Antibody variants against a bacterial mitomycin resistance protein

The surface this antibody covered on the bacterial mitomycin resistance protein was a patch of short helices and loops, where acidic and basic side chains lay among a few nonpolar ones. All structures and outcomes here were computed, and none had experimental backing.

The target sequence was: MDTETRKLRDLAGVGRAMEEDFHLLGIRTVEALASSDGDLLYKKLCAKKKVHQDPCVLDTFRCAVAQARNPKLPIEQRNWWWWSRRRKAGKA

The starting antibody Fv was: VH: QVQLVQSGAEVKKPGSSVKVSCKASGGTFSTYIFSWVRQAPGQGLEYLGYILAKYDFVRYNQKFKGRVTITADKSTSTAYMELSSLRSEDTAVYYCARSDEPENPAYSLAYWGQGTMVTVSS VL: DVVMTQSPLSLPVTLGQPASISCRSSQSFLGPIQTKFFYWFQQRPGQSPRRLIYKVSTRDSGVPDRFSGSGSGTDFTLKISRVEAEDVGVYYCMQNLEYPPTFGQGTKLEIK

The two are predicted to dock like this:
């Protein structure tokens, strides 16, 4: 069985601010992130901060969850704007 | 123990709407994921969406977006699914199902209601 | 949507004999993290579905140890080591790797 060795900051597009957001949501490992629903995480963040977050935050959360679930995620899908286009095209 | 009790069978005309209830007991209602799944007669299972009431969060199967509305009433521990613009192909048993872990979709569909038959006919 | 394809669709089995049900996914489950999103359900005649196995191979509470799940990639298997009368029903695989969750078409297990 493969052992998960990546840290949250190893995921493309996950910088310090996003890592802090994940920590605020109780997510500290790639494995915990992989078990999450990115759309739910976005909603939880909005609730926790009591402020509507930019829709690009949703795109980055979806991207991060996909990377957590698949270490070999195609490089194009590791870009948050790939997920932004998918959202704008009506795909979830 | 966990119990999900659904509202009774419904017979509807095409073009109308139906709202099915699912009253939950056993555990903290608002922290669990409640899903809706349907099964047409003699056919398989089809996922409609889920709600997590703590965050007023709903996620739909895009196939049904625009026709399905999933809501919850925390005070009565009851989840609801409403399907509008009914067609004959919407004839099915509609199930609610709850996760066995709070807030974690990977543990969905652990406990099931008894099902609600919705028949759409002219 | 991810397509889950079961075989066989009908499975007559002699009481006490083993049974095996296959499920093929249109999308590969890569590694142990993704396999957490593969499930088996049982639906006895006239009853609601029941979650039988989650995370490919973990039996739910109250599920007899004669049920076992295995698989990786695109190919998954549910085995019943010794079929009992109470095992009659329809078995569904399901993925929750890509939203929305999708089910296989079902395998009807019957005692012949």
């Amino acid at each position: 069985m493969d052992t998960e060795t990546r840290k949250l900051r190893d995921l493309a597009g996950v910088g310090r601010a996003m890592e802090e957001d994940f920590h605020l949501l109780g997510i500290r490992t790639v494995e915990a992130l992989a078990s999450s629903d990115g759309d739910l995480l976005y909603k939880k963040l909005c609730a926790k901060k009591k402020v509507h977050q930019d829709p690009c935050v949703l795109d980055t959360f979806r991207c991060a969850v996909a990377q957590a679930r698949n270490p070999k995620l195609p490089i194009e899908q590791r870009n948050w704007w790939w997920w932004s286009r998918r959202r704008k095209a009506g795909k979830a | 123990q966990v119990q999900l009790v659904q509202s009774g069978a419904e017979v509807k005309k095409p073009g109308s709407s139906v709202k099915v209830s699912c009253k939950a007991s056993g555990g903290t209602f608002s922290t669990y994921i409640f899903s809706w799944v349907r099964q047409a007669p003699g056919q398989g299972l089809e996922y409609l969406g889920y709600i997590l009431a703590k965050y007023d969060f709903v996620r739909y199967n895009q196939k049904f977006k625009g026709r399905v509305t999933i809501t919850a009433d925390k005070s009565t521990s009851t989840a609801y699914m409403e399907l509008s613009s009914l067609r004959s192909e919407d004839t099915a048993v509609y199930y609610c199902a709850r996760s066995d872990e709070p807030e974690n979709p990977a543990y969905s569909l652990a406990y099931w209601g008894q099902g609600t038959m919705v028949t759409v006919s002219s | 949507d991810v397509v889950m394809t079961q075989s066989p669709l009908s499975l007559p089995v002699t009481l006490g004999q083993p049974a095996s049900i296959s499920c093929r996914s249109s999308q590969s489950f890569l590694g142990p993290i993704q396999t957490k999103f593969f499930y088996w359900f049982q639906q006895r005649p006239g009853q609601s579905p029941r979650r039988l196995i989650y995370k490919v191979s973990t039996r739910d509470s109250g599920v007899p140890d004669r049920f076992s799940g295995s698989g990786s990639g695109t190919d998954f298997t549910l085995k019943i080591s010794r079929v009992e009368a109470e095992d009659v029903g329809v078995y569904y695989c399901m993925q929750n790797l890509e939203y929305p969750p999708t089910f296989g078409q079902g395998t009807k297990l019957e005692i012949k």

HC and LC mark the antibody's heavy and light chains, and residues without either label belong to the target. Numbering runs sequentially along each chain, not by an antibody scheme. Each trial began from the best design so far, the baseline.

Trial 1. Valine in place of HC Leu52, in CDR-H2, gave a better predicted binder. Both side chains rested against Leu40, while HC Glu103 gained packing against Lys44. The shorter side chain may have let neighboring loops settle closer. Valine entered the baseline.

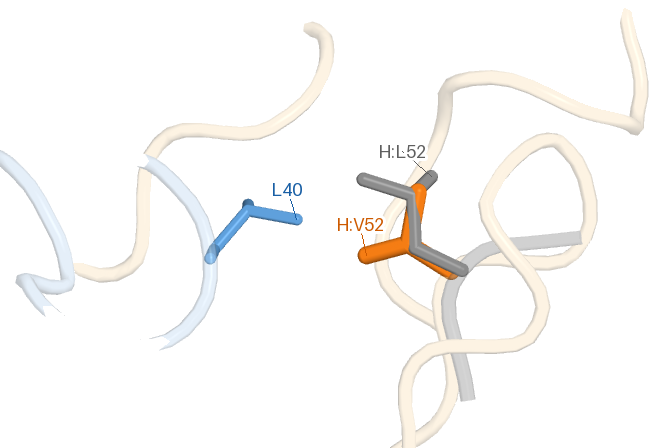
Valine (orange) in place of HC Leu52 (gray), with target Leu40 (blue). Only one of the repeated predictions is pictured each time, with dashes for its possible hydrogen bonds; the text counts only contacts that most of the models share.

Trial 2. Tryptophan in place of HC Tyr50, with arginine in place of LC Thr35, improved predicted affinity. In CDR-H2, tyrosine's hydrogen bond to Asp37 gave way to a broader ring lying against Asp37 and Leu40. Neither residue at LC position 35 held a steady target contact in this comparison. Both replacements were kept, their separate contributions unknown.

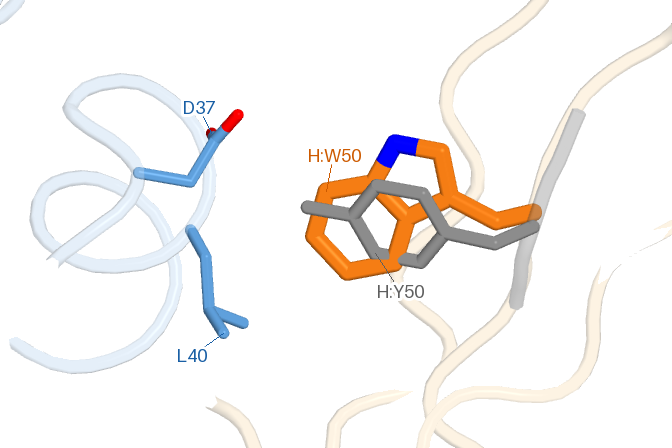
Tryptophan in place of HC Tyr50, with target Asp37 and Leu40.

Trial 3. Methionine in place of HC Glu103, with aspartate in place of LC Asn96, brought a steep decline in computed affinity. The CDR-H3 glutamate had touched Leu40 and formed a salt bridge with Lys44, while the CDR-L3 asparagine had only grazed Arg69. The variant could not be placed reliably on the target. Losing the bridge was a plausible but unisolated cause.

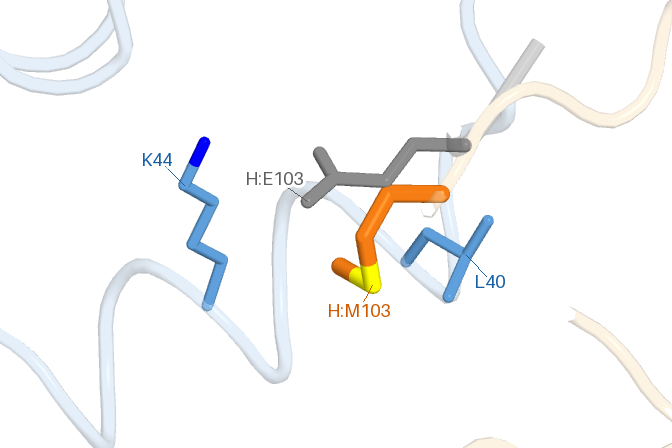
Methionine in place of HC Glu103, with target Leu40 and Lys44.

Trial 4. With histidine in place of HC Phe57 and glycine in place of LC Leu30, modelled engagement was impaired. Histidine, smaller and more polar, kept phenylalanine's contacts with Asp39, Leu40 and Lys43, and glycine gave up a faint touch on Asn70. Nearby, HC Trp50 lost contact with Leu40. This trial alone could not apportion blame.

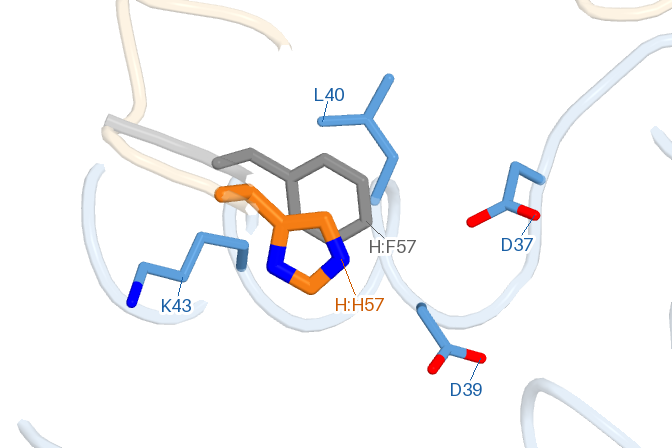
Histidine in place of HC Phe57, with target Asp37, Asp39, Leu40 and Lys43.

Trial 5. For alanine in place of HC Arg59, in CDR-H2, predicted association was strongly disfavored. Arginine had formed a salt bridge with Asp37, whereas alanine made no lasting contact. It presumably lacked both the reach and the charge for this acidic spot.

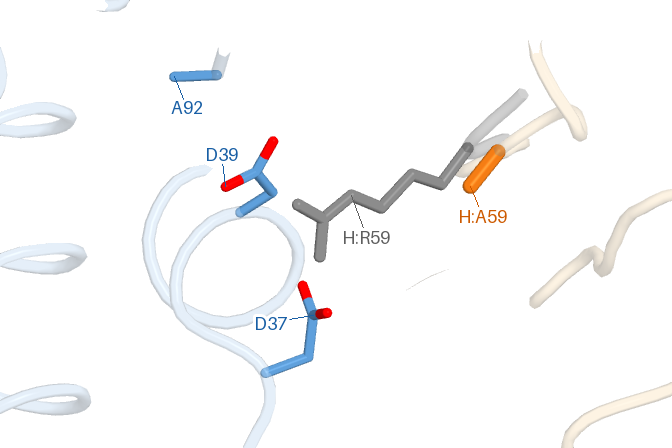
Alanine in place of HC Arg59, with target Asp37, Asp39 and Ala92.

Trial 6. With glutamine in place of HC Glu103, recognition was expected to deteriorate. Glutamine still lay against Leu40, but the salt bridge to Lys44 became a hydrogen bond. Since the two side chains are nearly the same size, the comparison pointed to the value of the negative charge.

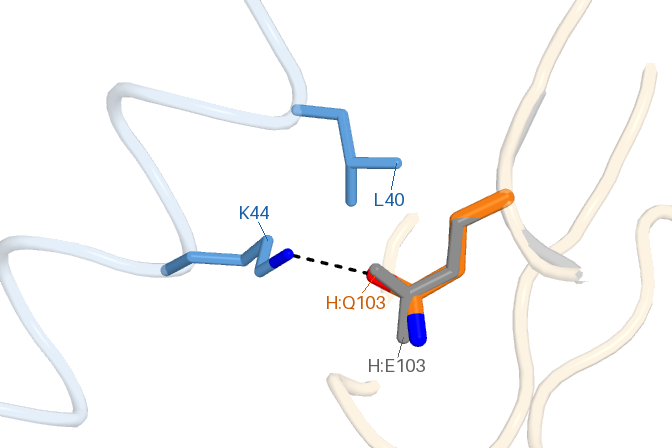
Glutamine in place of HC Glu103, with target Leu40 and Lys44.

Trial 7. Glycine in place of LC Leu30, alone this time, gave a better predicted binder and was kept. Leucine had only brushed Asn70, and glycine held no contact, while LC Gln34 traded a hydrogen bond to the Arg69 backbone for packing against Asn70. These contacts did not explain the gain, though CDR-L1 may have relaxed. In hindsight, histidine was the likelier liability in trial 4.

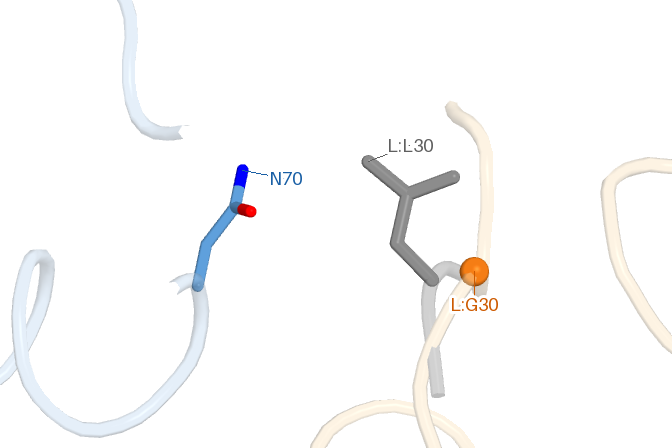
Glycine in place of LC Leu30, with target Asn70.

Trial 8. Threonine in place of HC Glu103 weakened predicted affinity. Like glutamine, it kept the Leu40 contact and offered Lys44 a hydrogen bond instead of a salt bridge. Again, a neutral partner seemed to serve that lysine less well.

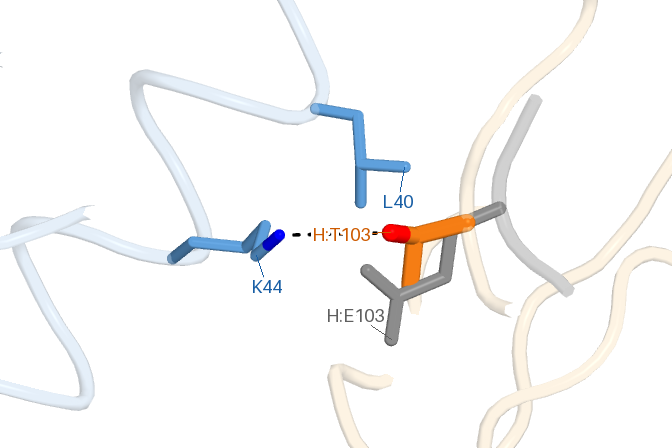
Threonine in place of HC Glu103, with target Leu40 and Lys44.

Trial 9. Tryptophan in place of HC Phe57 produced a large decline from the baseline in computed affinity. Phenylalanine had nestled against Asp39, Leu40 and Lys43, and no trustworthy arrangement emerged for the variant. The double ring may have been too bulky for this part of CDR-H2.

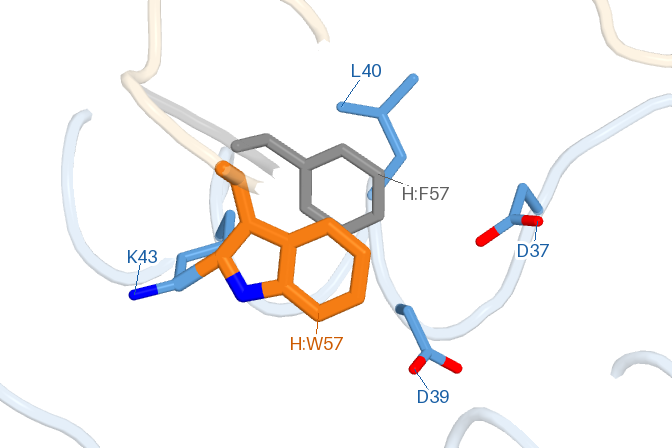
Tryptophan in place of HC Phe57, with target Asp37, Asp39, Leu40 and Lys43.

Trial 10. With glycine in place of HC Arg59, modelled engagement was severely impaired. In this baseline the arginine bridged both Asp37 and Asp39, despite lying near the like charge of Arg62. Glycine left the binding geometry uncertain, consistent with the loss of an anchor.

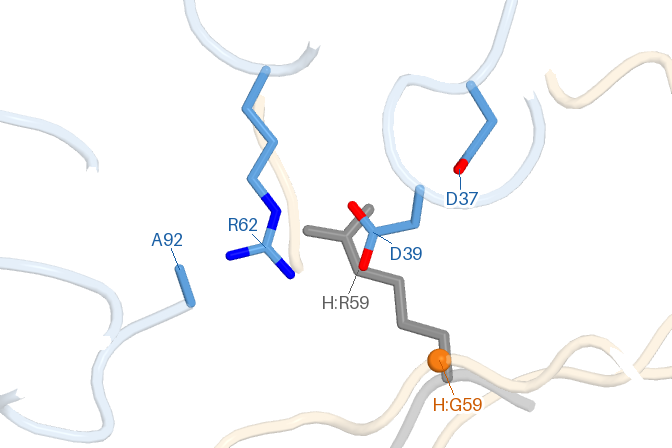
Glycine in place of HC Arg59, with target Asp37, Asp39, Arg62 and Ala92.

Trial 11. For aspartate in place of LC Phe37, in CDR-L1, predicted association was heavily disfavored. The ring had lain against Arg69, and aspartate formed a salt bridge there instead, while HC Arg59 lost its bridge to Asp39. Pairing charges costs both partners some hydration, and this pair apparently could not make up for the aromatic packing.

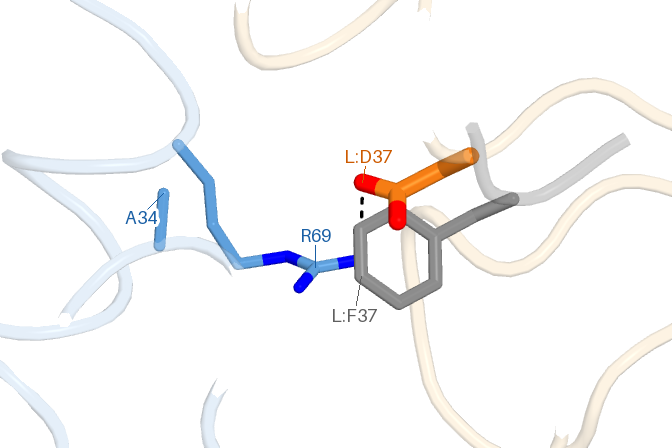
Aspartate in place of LC Phe37, with target Ala34 and Arg69.

Trial 12. With lysine in place of HC Tyr55 and valine in place of LC Pro32, recognition was expected to worsen. The CDR-H2 tyrosine had covered Lys44 and Ala47, but lysine scarcely reached Ala47. Valine kept proline's contact with Asp2. Swapping a ring for a positive charge near the target's lysines may have hurt, though neither replacement was tested alone.

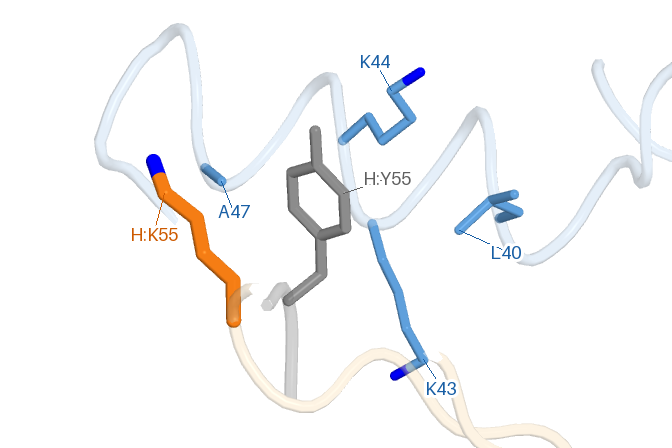
Lysine in place of HC Tyr55, with target Leu40, Lys43, Lys44 and Ala47.

Trial 13. Histidine in place of HC Arg59, with methionine in place of LC Tyr99, gave a far worse predicted binder. Histidine hydrogen-bonded to Asp37 and touched Asp39, but both salt bridges were gone. LC position 99, in CDR-L3, had no stable contact before or after. The result fitted the earlier arginine losses, although methionine could have contributed.

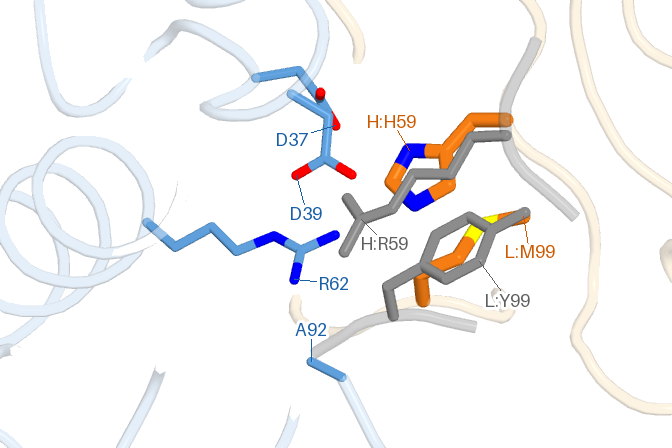
Histidine in place of HC Arg59 and methionine in place of LC Tyr99, with target Asp37, Asp39, Arg62 and Ala92.

Trial 14. Tryptophan in place of HC Glu103 sharply weakened predicted affinity. No dependable complex was obtained, so its contacts were unknown. A large neutral ring could not reproduce the Lys44 salt bridge and may also have crowded Leu40.

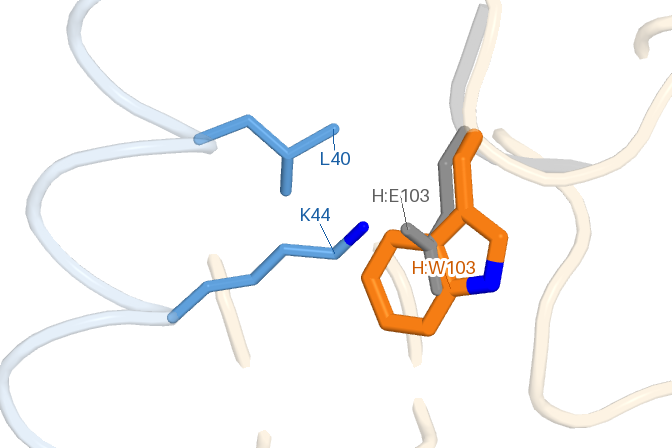
Tryptophan in place of HC Glu103, with target Leu40 and Lys44.

Trial 15. Tyrosine in place of HC Pro105, in CDR-H3, brought no real departure from the baseline in computed affinity. Proline had sat against Ser36 and Asp37. Tyrosine touched Asp37 and added a main-chain hydrogen bond with Ser35, as did HC Ala106. Losses elsewhere, including the bridge from HC Arg59 to Asp39, may have offset those gains. Proline stayed.

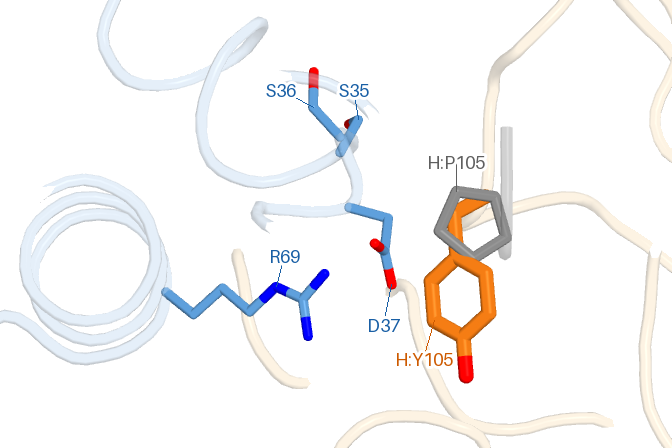
Tyrosine in place of HC Pro105, with target Ser35, Ser36, Asp37 and Arg69.

Trial 16. With leucine in place of HC Pro105, modelled engagement was enhanced. Leucine also made the main-chain bond with Ser35, and it fitted against Ser35, Ser36 and Asp37. HC Tyr55 and HC Asp56 gained backbone hydrogen bonds to Lys43. Unlike tyrosine, leucine left both HC Arg59 bridges intact, which may explain the difference. It entered the baseline.

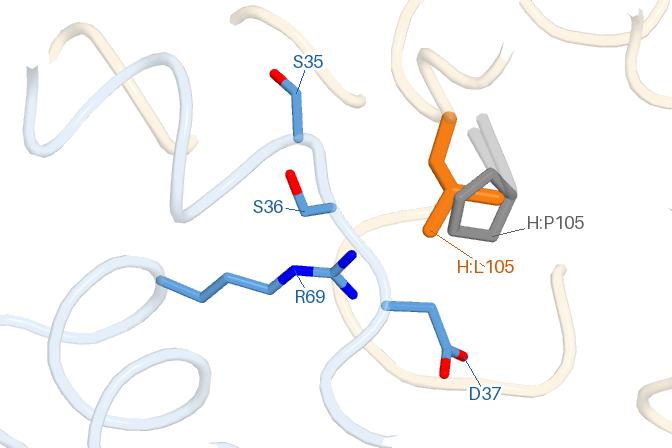
Leucine in place of HC Pro105, with target Ser35, Ser36, Asp37 and Arg69.

Trial 17. For tyrosine in place of HC Phe57 with proline in place of HC Arg59, predicted association was disfavored. Tyrosine kept the ring's contacts and added a hydrogen bond to Asp37, but proline offered the two aspartates nothing. The lost salt bridges probably outweighed the new bond, although the effects were not separated.

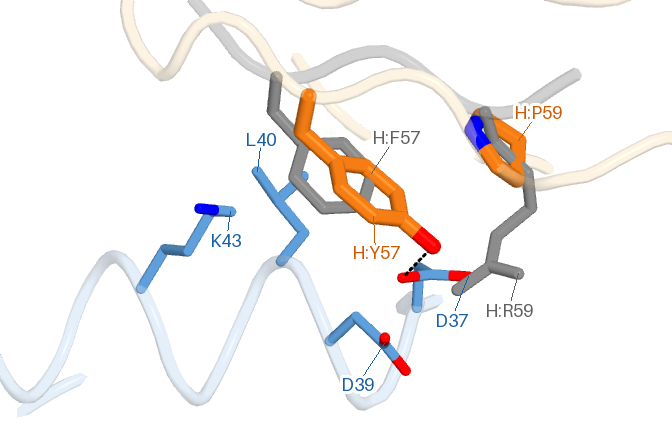
Tyrosine in place of HC Phe57 and proline in place of HC Arg59, with target Asp37, Asp39, Leu40 and Lys43.

Trial 18. With histidine in place of HC Trp50, recognition was expected to continue about unaltered. Tryptophan had pressed against Asp37 and Leu40, whereas histidine only skimmed Asp37. The large ring therefore seemed dispensable in this setting, though the baseline retained it.

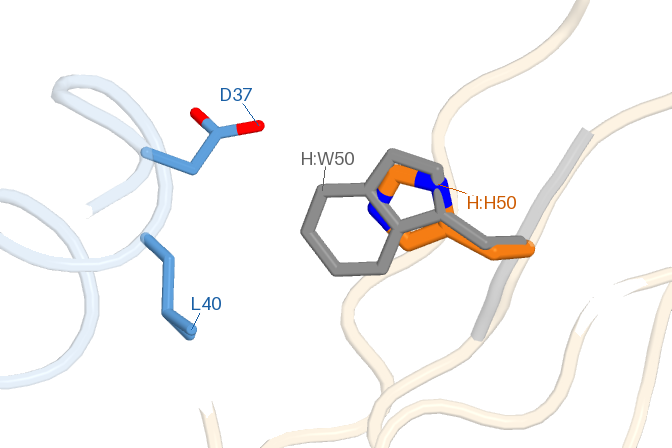
Histidine in place of HC Trp50, with target Asp37 and Leu40.

The best design was that of trial 16, predicted to bind far better than the start, with a confidently modelled interface. It carried HC Trp50, HC Val52, HC Leu105, LC Gly30 and LC Arg35.

Its sequence was: VH: QVQLVQSGAEVKKPGSSVKVSCKASGGTFSTYIFSWVRQAPGQGLEYLGWIVAKYDFVRYNQKFKGRVTITADKSTSTAYMELSSLRSEDTAVYYCARSDEPENLAYSLAYWGQGTMVTVSS VL: DVVMTQSPLSLPVTLGQPASISCRSSQSFGGPIQRKFFYWFQQRPGQSPRRLIYKVSTRDSGVPDRFSGSGSGTDFTLKISRVEAEDVGVYYCMQNLEYPPTFGQGTKLEIK

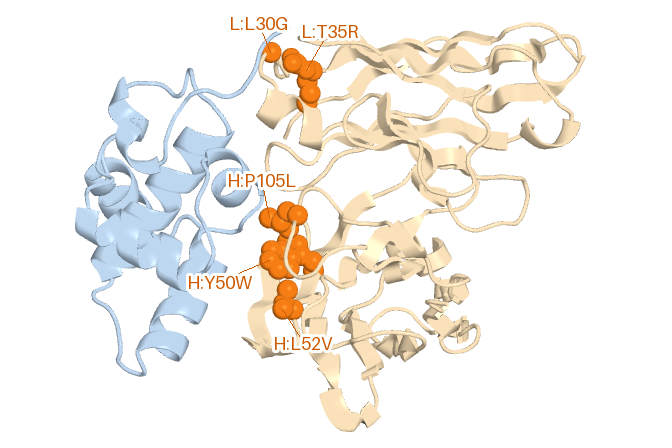
The whole final complex, with the target pale blue, the antibody pale orange and side chains that differ from the start as orange spheres.

So what did this target want? The predictions favored two charged anchors: arginine at HC 59 for Asp37 and Asp39, and glutamate at HC 103 for Lys44. Around Leu40 they favored phenylalanine at HC 57, a compact valine at HC 52 and probably tyrosine at HC 55, while HC 50 was more forgiving. Leucine at HC 105 suited the stretch from Ser35 to Asp37.

On the light chain they favored glycine at LC 30 and an aromatic ring over an acid at LC 37. In the final model, LC Arg35 and LC Lys36 paired with Asp2 and Glu31 respectively, LC Pro32 and LC Ile33 supplied nonpolar packing, and LC Gln34 and LC Leu97 hydrogen-bonded with Arg69. The changes to avoid were neutralizing either anchor, enlarging HC 57 to tryptophan, and giving up the ring at LC 37 for a salt bridge.